The target is a bacterial protein encoded in the hypervariable junctions of pilus gene clusters. Its binding site spans an exposed β-strand edge, the adjoining loops and a helix rich in acidic residues.

Target sequence: MKDVMIYKEYIGSVHYNTEDEIFYGKIEGINDSISYEGSSVSELKSAFEEAVEDYLELCNLNGKEPEKMYKGSFNVRITPELHKQAAQRALIAGKSLNQYVEEAIEKYSAKEQK

Starting antibody Fv: VH: QVQLQESGPGLVKPSETLSLTCTVSGGSISSIFSYWGWIRQPPGKGLEWIGSISLSWETNYNPSLKSRVTISVDTSKNQFSLKMNSMTAADTAVYYCAREEQERRKKRAYRFDSKFGYWGQGTLVTVSS VL: QSALTQPPSVSGAPGQRVAISCTGSSANTGLLYGIHWYQQLPRTAPKLLIYGNGSRPSGVPDRFSGSQSGTSASLVITGLQPEDEADYFCQSYDLSNNVTVFGTGTKVTVL

Binder residues are marked VH or VL, and unmarked residues belong to the target. Numbering runs sequentially along each chain. All structures, and the binding outcomes judged from them, are computed rather than measured.

At the start, CDR-H3 pairs with the strand at S33, S35 and E37, while CDR-H1 and CDR-H2 sit around Y24. Each mutant is compared with the parent sequence, the best design up to that point.

## Mutant 1

What does VH I32V/R108G do?

Result: The pair is predicted to impair binding and is dropped. VH V32 keeps the isoleucine's contacts and adds a backbone hydrogen bond to D20. VH G108 retains backbone pairing with E37 but loses the arginine's packing and its salt bridges to E37 and E43. Losing that side chain is a plausible cause, though neither mutation is tested alone.

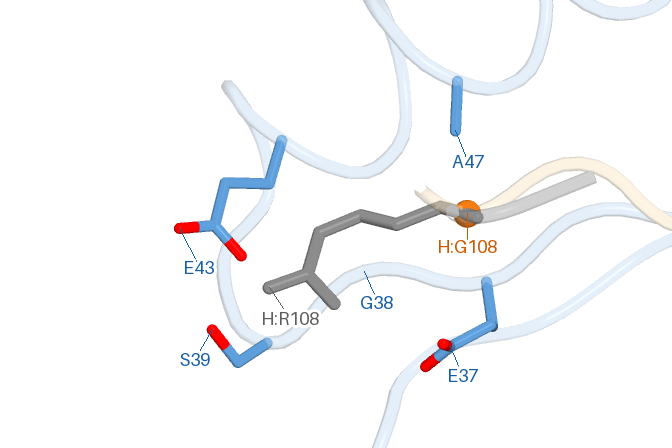
VH R108G near target E37, E43 and A47, with the old side chain gray, the new one orange and target residues blue. In every panel, a dashed line is a polar contact in that particular model; the discussion ignores those that don't recur across predictions.

## Mutant 2

How does VH A109P fare?

Result: It is predicted to impair binding severely, so the parent sequence stays. The alanine rests against A51, whereas the proline mutant cannot be placed reliably on the target. Proline restricts the backbone and may disrupt the strand pairing made by its neighbors, VH R108 and VH Y110.

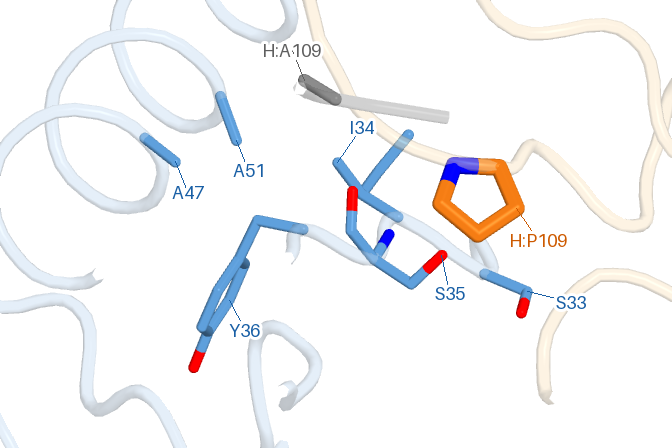
VH A109P laid onto the earlier design's pose, near target S35, Y36, A47 and A51.

## Mutant 3

What follows from VL N98K, in CDR-L3?

Result: Binding is predicted to improve, and this becomes the parent sequence. Neither asparagine nor lysine touches the target consistently, although VH I32 now reaches E37. Added positive charge might suit the acidic target, but the contacts offer no clear explanation.

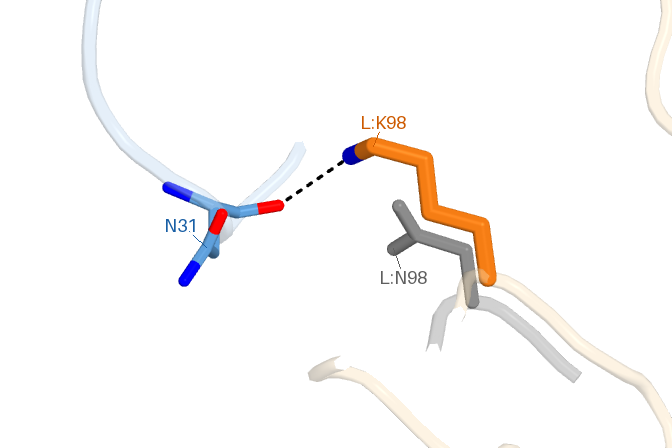
VL N98K beside target N31.

## Mutant 4

What happens with VH A109V and VL G30N?

Result: Together they are predicted to improve binding, and both are carried forward. VH V109 extends the alanine's contact with A51 to E50, perhaps filling the space against the helix better. VL N30 grazes D32, where glycine made no lasting contact, while nearby VL leucines lose touch with N62 and K64. The gain cannot be assigned to either mutation alone.

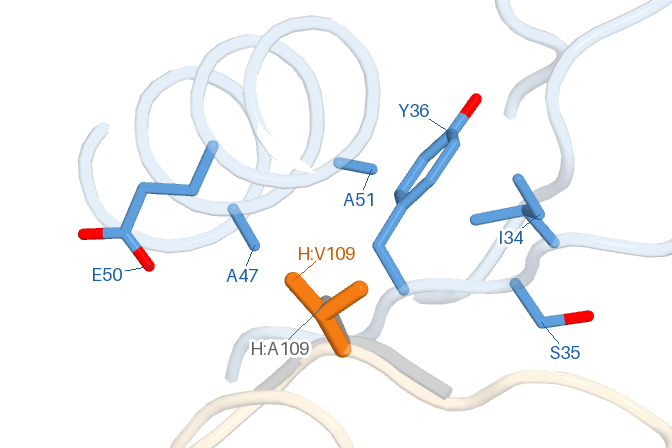
VH A109V among target Y36, A47, E50 and A51.

## Mutant 5

Does VH F33M change anything?

Result: Predicted binding is essentially unchanged, and phenylalanine stays. Its ring lies across Y24, S35, Y36 and E37, while methionine reaches only E37. The wider aromatic contact appears dispensable here.

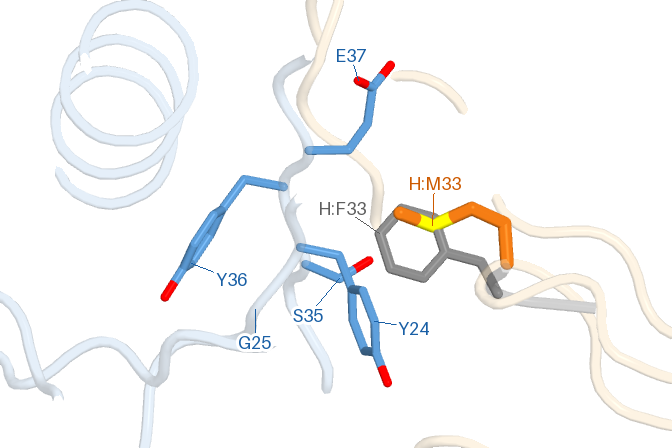
VH F33M near target Y24, S35, Y36 and E37.

## Mutant 6

What is the effect of VH I32H?

Result: The prediction hardly moves, so isoleucine remains. Histidine preserves the contacts with N17, D20 and Y24, touches I22, and adds hydrogen bonds to D20 and E37. These may only repay the cost of removing water from polar groups.

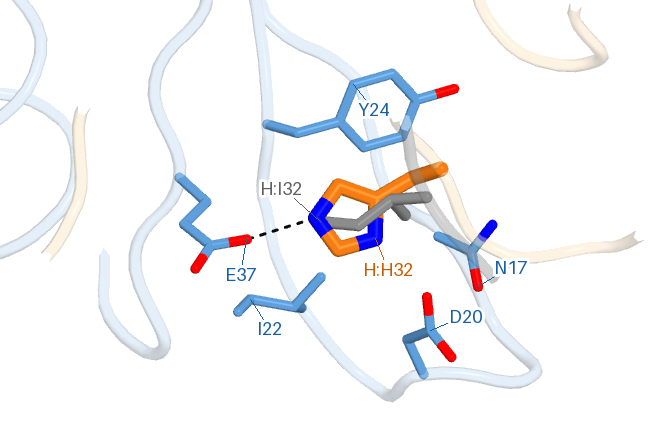
VH I32H among target N17, D20, I22, Y24 and E37.

## Mutant 7

How does VH V109T compare?

Result: Threonine is predicted to impair binding, and valine is kept. The new residue still meets E50 and A51 and also touches A47. Because the side chains are similar in shape, the likely problem is a hydroxyl replacing a methyl in a spot that prefers nonpolar groups.

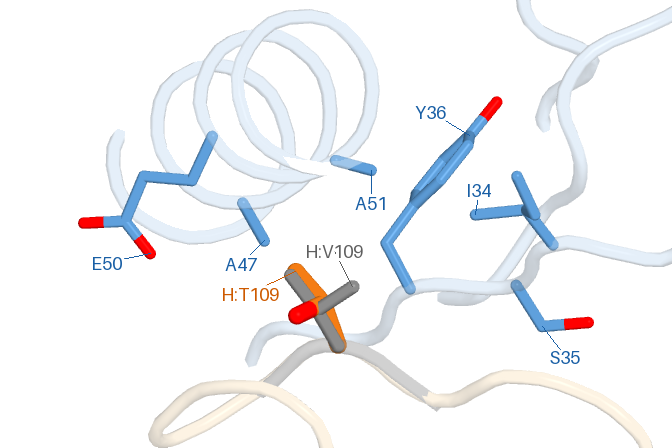
VH V109T facing target A47, E50 and A51.

## Mutant 8

What comes of VH S56D/R108W?

Result: Predicted binding holds level, and neither mutation is adopted. VH D56 loses the serine's contact with Y24. VH W108 gives up the salt bridges but keeps backbone pairing and lies against E37 and A47. Set beside the glycine mutant, this suggests bulk can substitute for charge, although accompanying mutations cloud both comparisons.

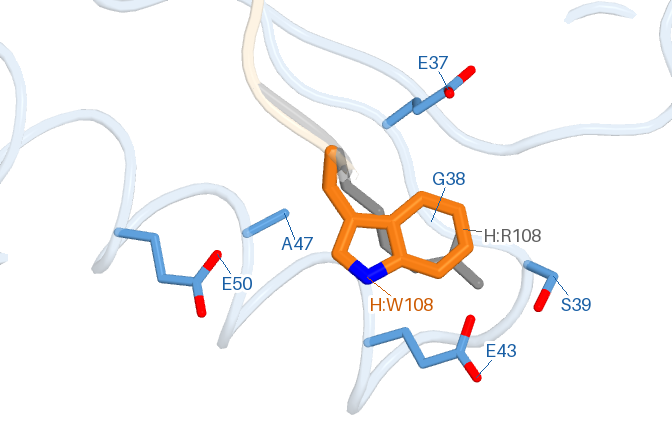
VH R108W near target E37, E43, A47 and E50.

## Mutant 9

What does VL L95Y bring?

Result: No real change in binding is predicted, so leucine stays. Both residues contact N31 and D32, and tyrosine adds a hydrogen bond to K64. A bond to a flexible loop lysine may be worth little.

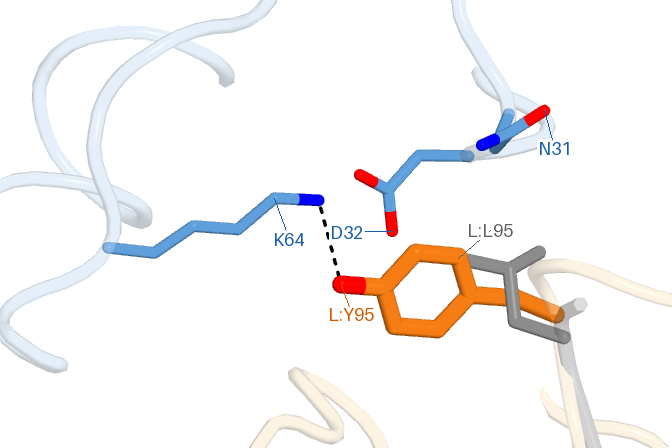
VL L95Y beside target N31, D32 and K64.

## Mutant 10

What about VH Y110F with VL L31I?

Result: The pair is predicted to bind much like the parent sequence, which is retained. VH F110 keeps the tyrosine's backbone bond to S35 and its packing against E37, so the hydroxyl seems unnecessary. VL I31 loses the leucine's contact with D32 at no evident cost.

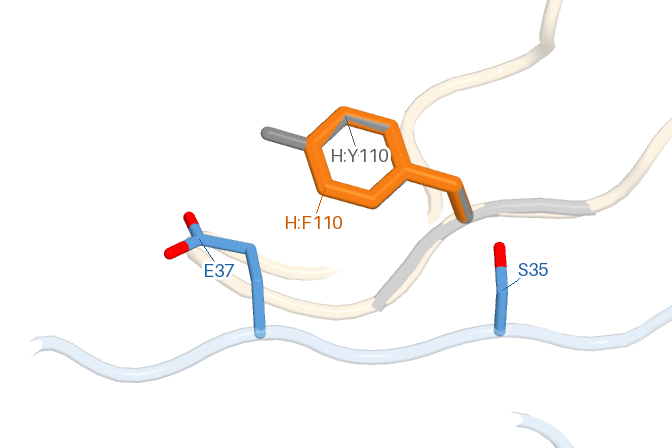
VH Y110F alongside target S35 and E37.

## Mutant 11

How does VH I32V/K106R perform?

Result: The predicted effect is neutral, and both are set aside. VH V32 reproduces the isoleucine's contacts with N17, D20 and Y24. VH R106 touches D54, as lysine did, and adds salt bridges to D54 and E57. Valine's apparent tolerance here points toward VH R108G as the trouble in mutant 1.

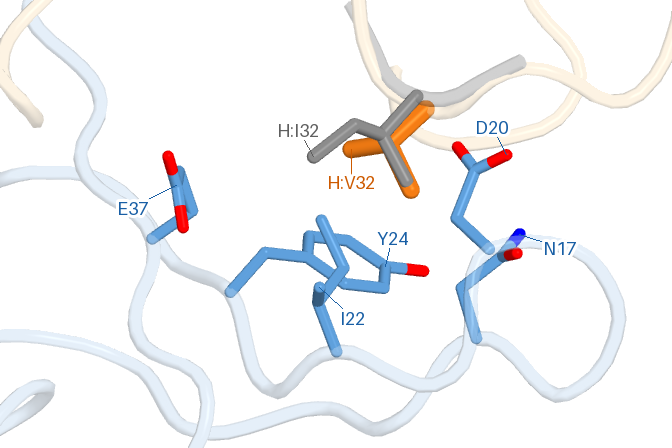
VH I32V near target N17, D20 and Y24.

## Mutant 12

What results from VH S56E with VL T100A?

Result: This combination is predicted to improve binding and becomes the parent sequence. VH E56 lies against Y24, as serine did, and VH S28 gains packing against E19. VL position 100 has no persistent target contact before or after. These small differences do not reveal which mutation helps, or why.

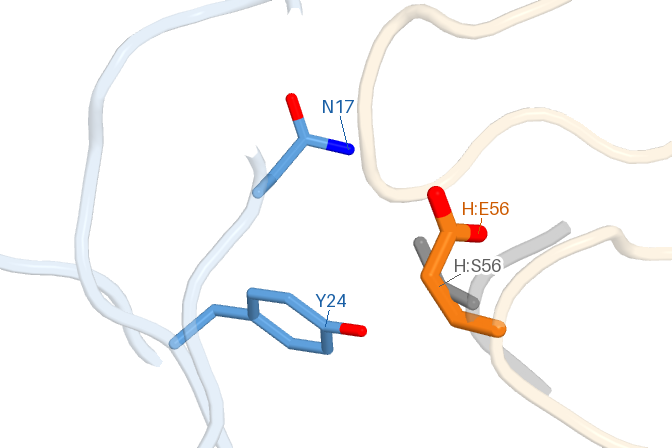
VH S56E near target N17 and Y24.

## Mutant 13

What does VH K106R do alone?

Result: Predicted binding stays about the same, and lysine remains. Arginine again adds salt bridges to D54 and E57, while VH I32 loses contact with I22. Competition from water may limit the value of these ion pairs.

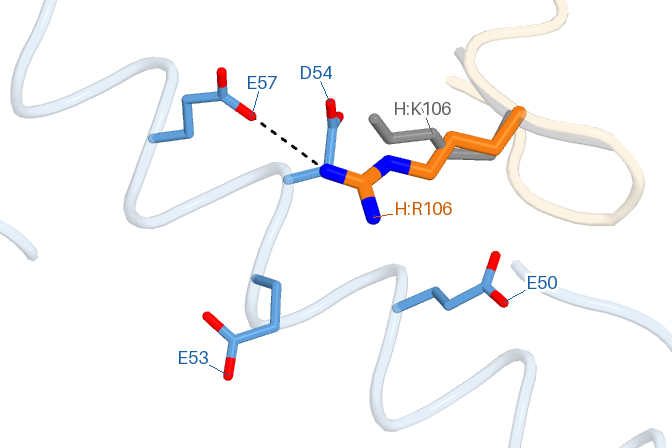
VH K106R near target D54 and E57.

## Mutant 14

What is the outcome of VH S28Y?

Result: It makes little predicted difference and is not kept. Tyrosine still touches E19 but loses the serine's hydrogen bond to it. VH S31 gains a bond to D20, possibly compensating.

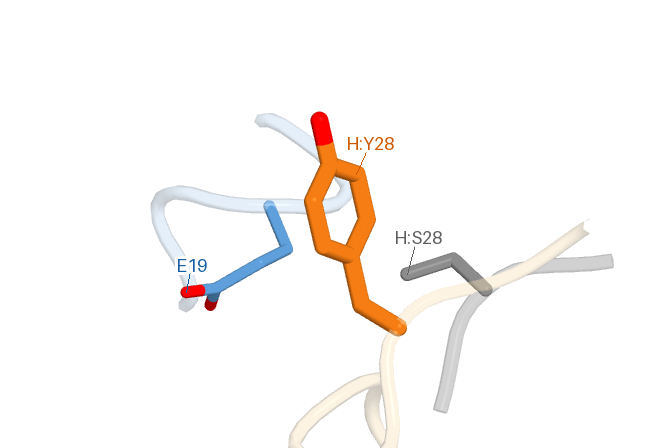
VH S28Y beside target E19.

## Mutant 15

How does VH S30H fare alongside VL L95N?

Result: Binding is predicted to be comparable, leaving the parent sequence in place. VH H30 trades a backbone bond to N17 for a hydrogen bond to E19, and VH I32 loses contact with N17 and D20. VL N95 still touches N31 but replaces packing against D32 with a hydrogen bond. These loop contacts seem fairly interchangeable.

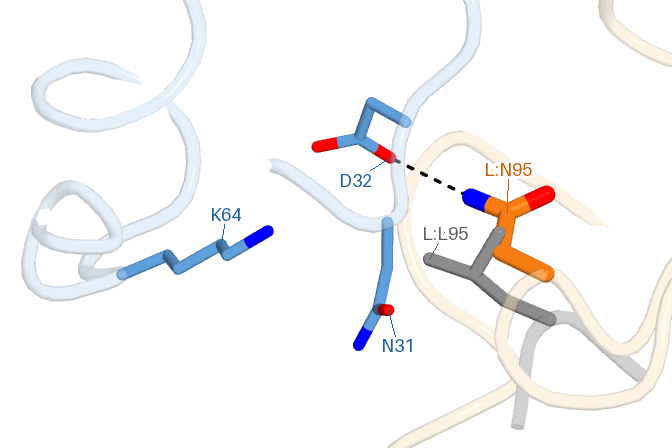
VL L95N near target N31, D32 and K64.

## Mutant 16

What happens with VH Y110S/F112Y?

Result: The pair leaves predicted binding about where it was and is not adopted. VH S110 loses the ring's packing against E37, VH R104 gains a salt bridge to E37, and VH F33 shifts toward D20. VH S110 and VH Y112 preserve the backbone bonds to S35 and S33, which probably matter more than these side chains.

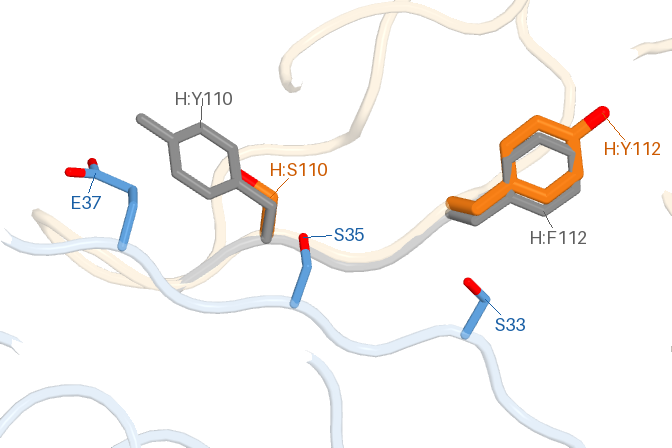
VH Y110S/F112Y along target S33, S35 and E37.

## What the target wants

The best design is mutant 12, carrying VH S56E/A109V and VL G30N/N98K/T100A. It is predicted to bind far better than the starting Fv, with a confidently modelled interface.

Final sequence: VH: QVQLQESGPGLVKPSETLSLTCTVSGGSISSIFSYWGWIRQPPGKGLEWIGSISLEWETNYNPSLKSRVTISVDTSKNQFSLKMNSMTAADTAVYYCAREEQERRKKRVYRFDSKFGYWGQGTLVTVSS VL: QSALTQPPSVSGAPGQRVAISCTGSSANTNLLYGIHWYQQLPRTAPKLLIYGNGSRPSGVPDRFSGSQSGTSASLVITGLQPEDEADYFCQSYDLSNKVAVFGTGTKVTVL

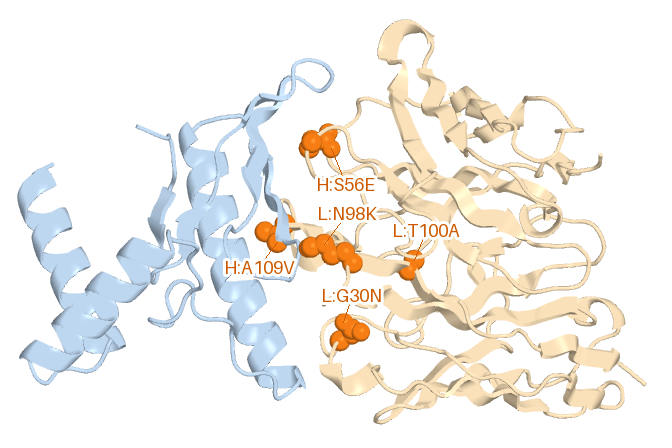
The final complex, with the target pale blue, the binder pale orange and side chains that differ from the start as orange spheres.

The predictions favor a CDR-H3 whose backbone pairs with E37, S35 and S33 through VH 108, 110 and 112. VH 109 suits a small nonpolar side chain such as valine against E50 and A51. VH 108 appears to want a large one, either arginine or tryptophan, while VH 110 tolerates even serine. VH R105 and VH K106 meet the acidic helix at D54, and VH I32, F33 and W57 cover the area around Y24, with room for variation at VH 32 and 33.

The predictions also favor VL K98 and the pairing of VH E56 with VL A100, for unclear reasons. They argue against proline or threonine at VH 109 and, less certainly, glycine at VH 108. Extra hydrogen bonds or salt bridges at VH 32, VH 106 and VL 95 bring no predicted gain.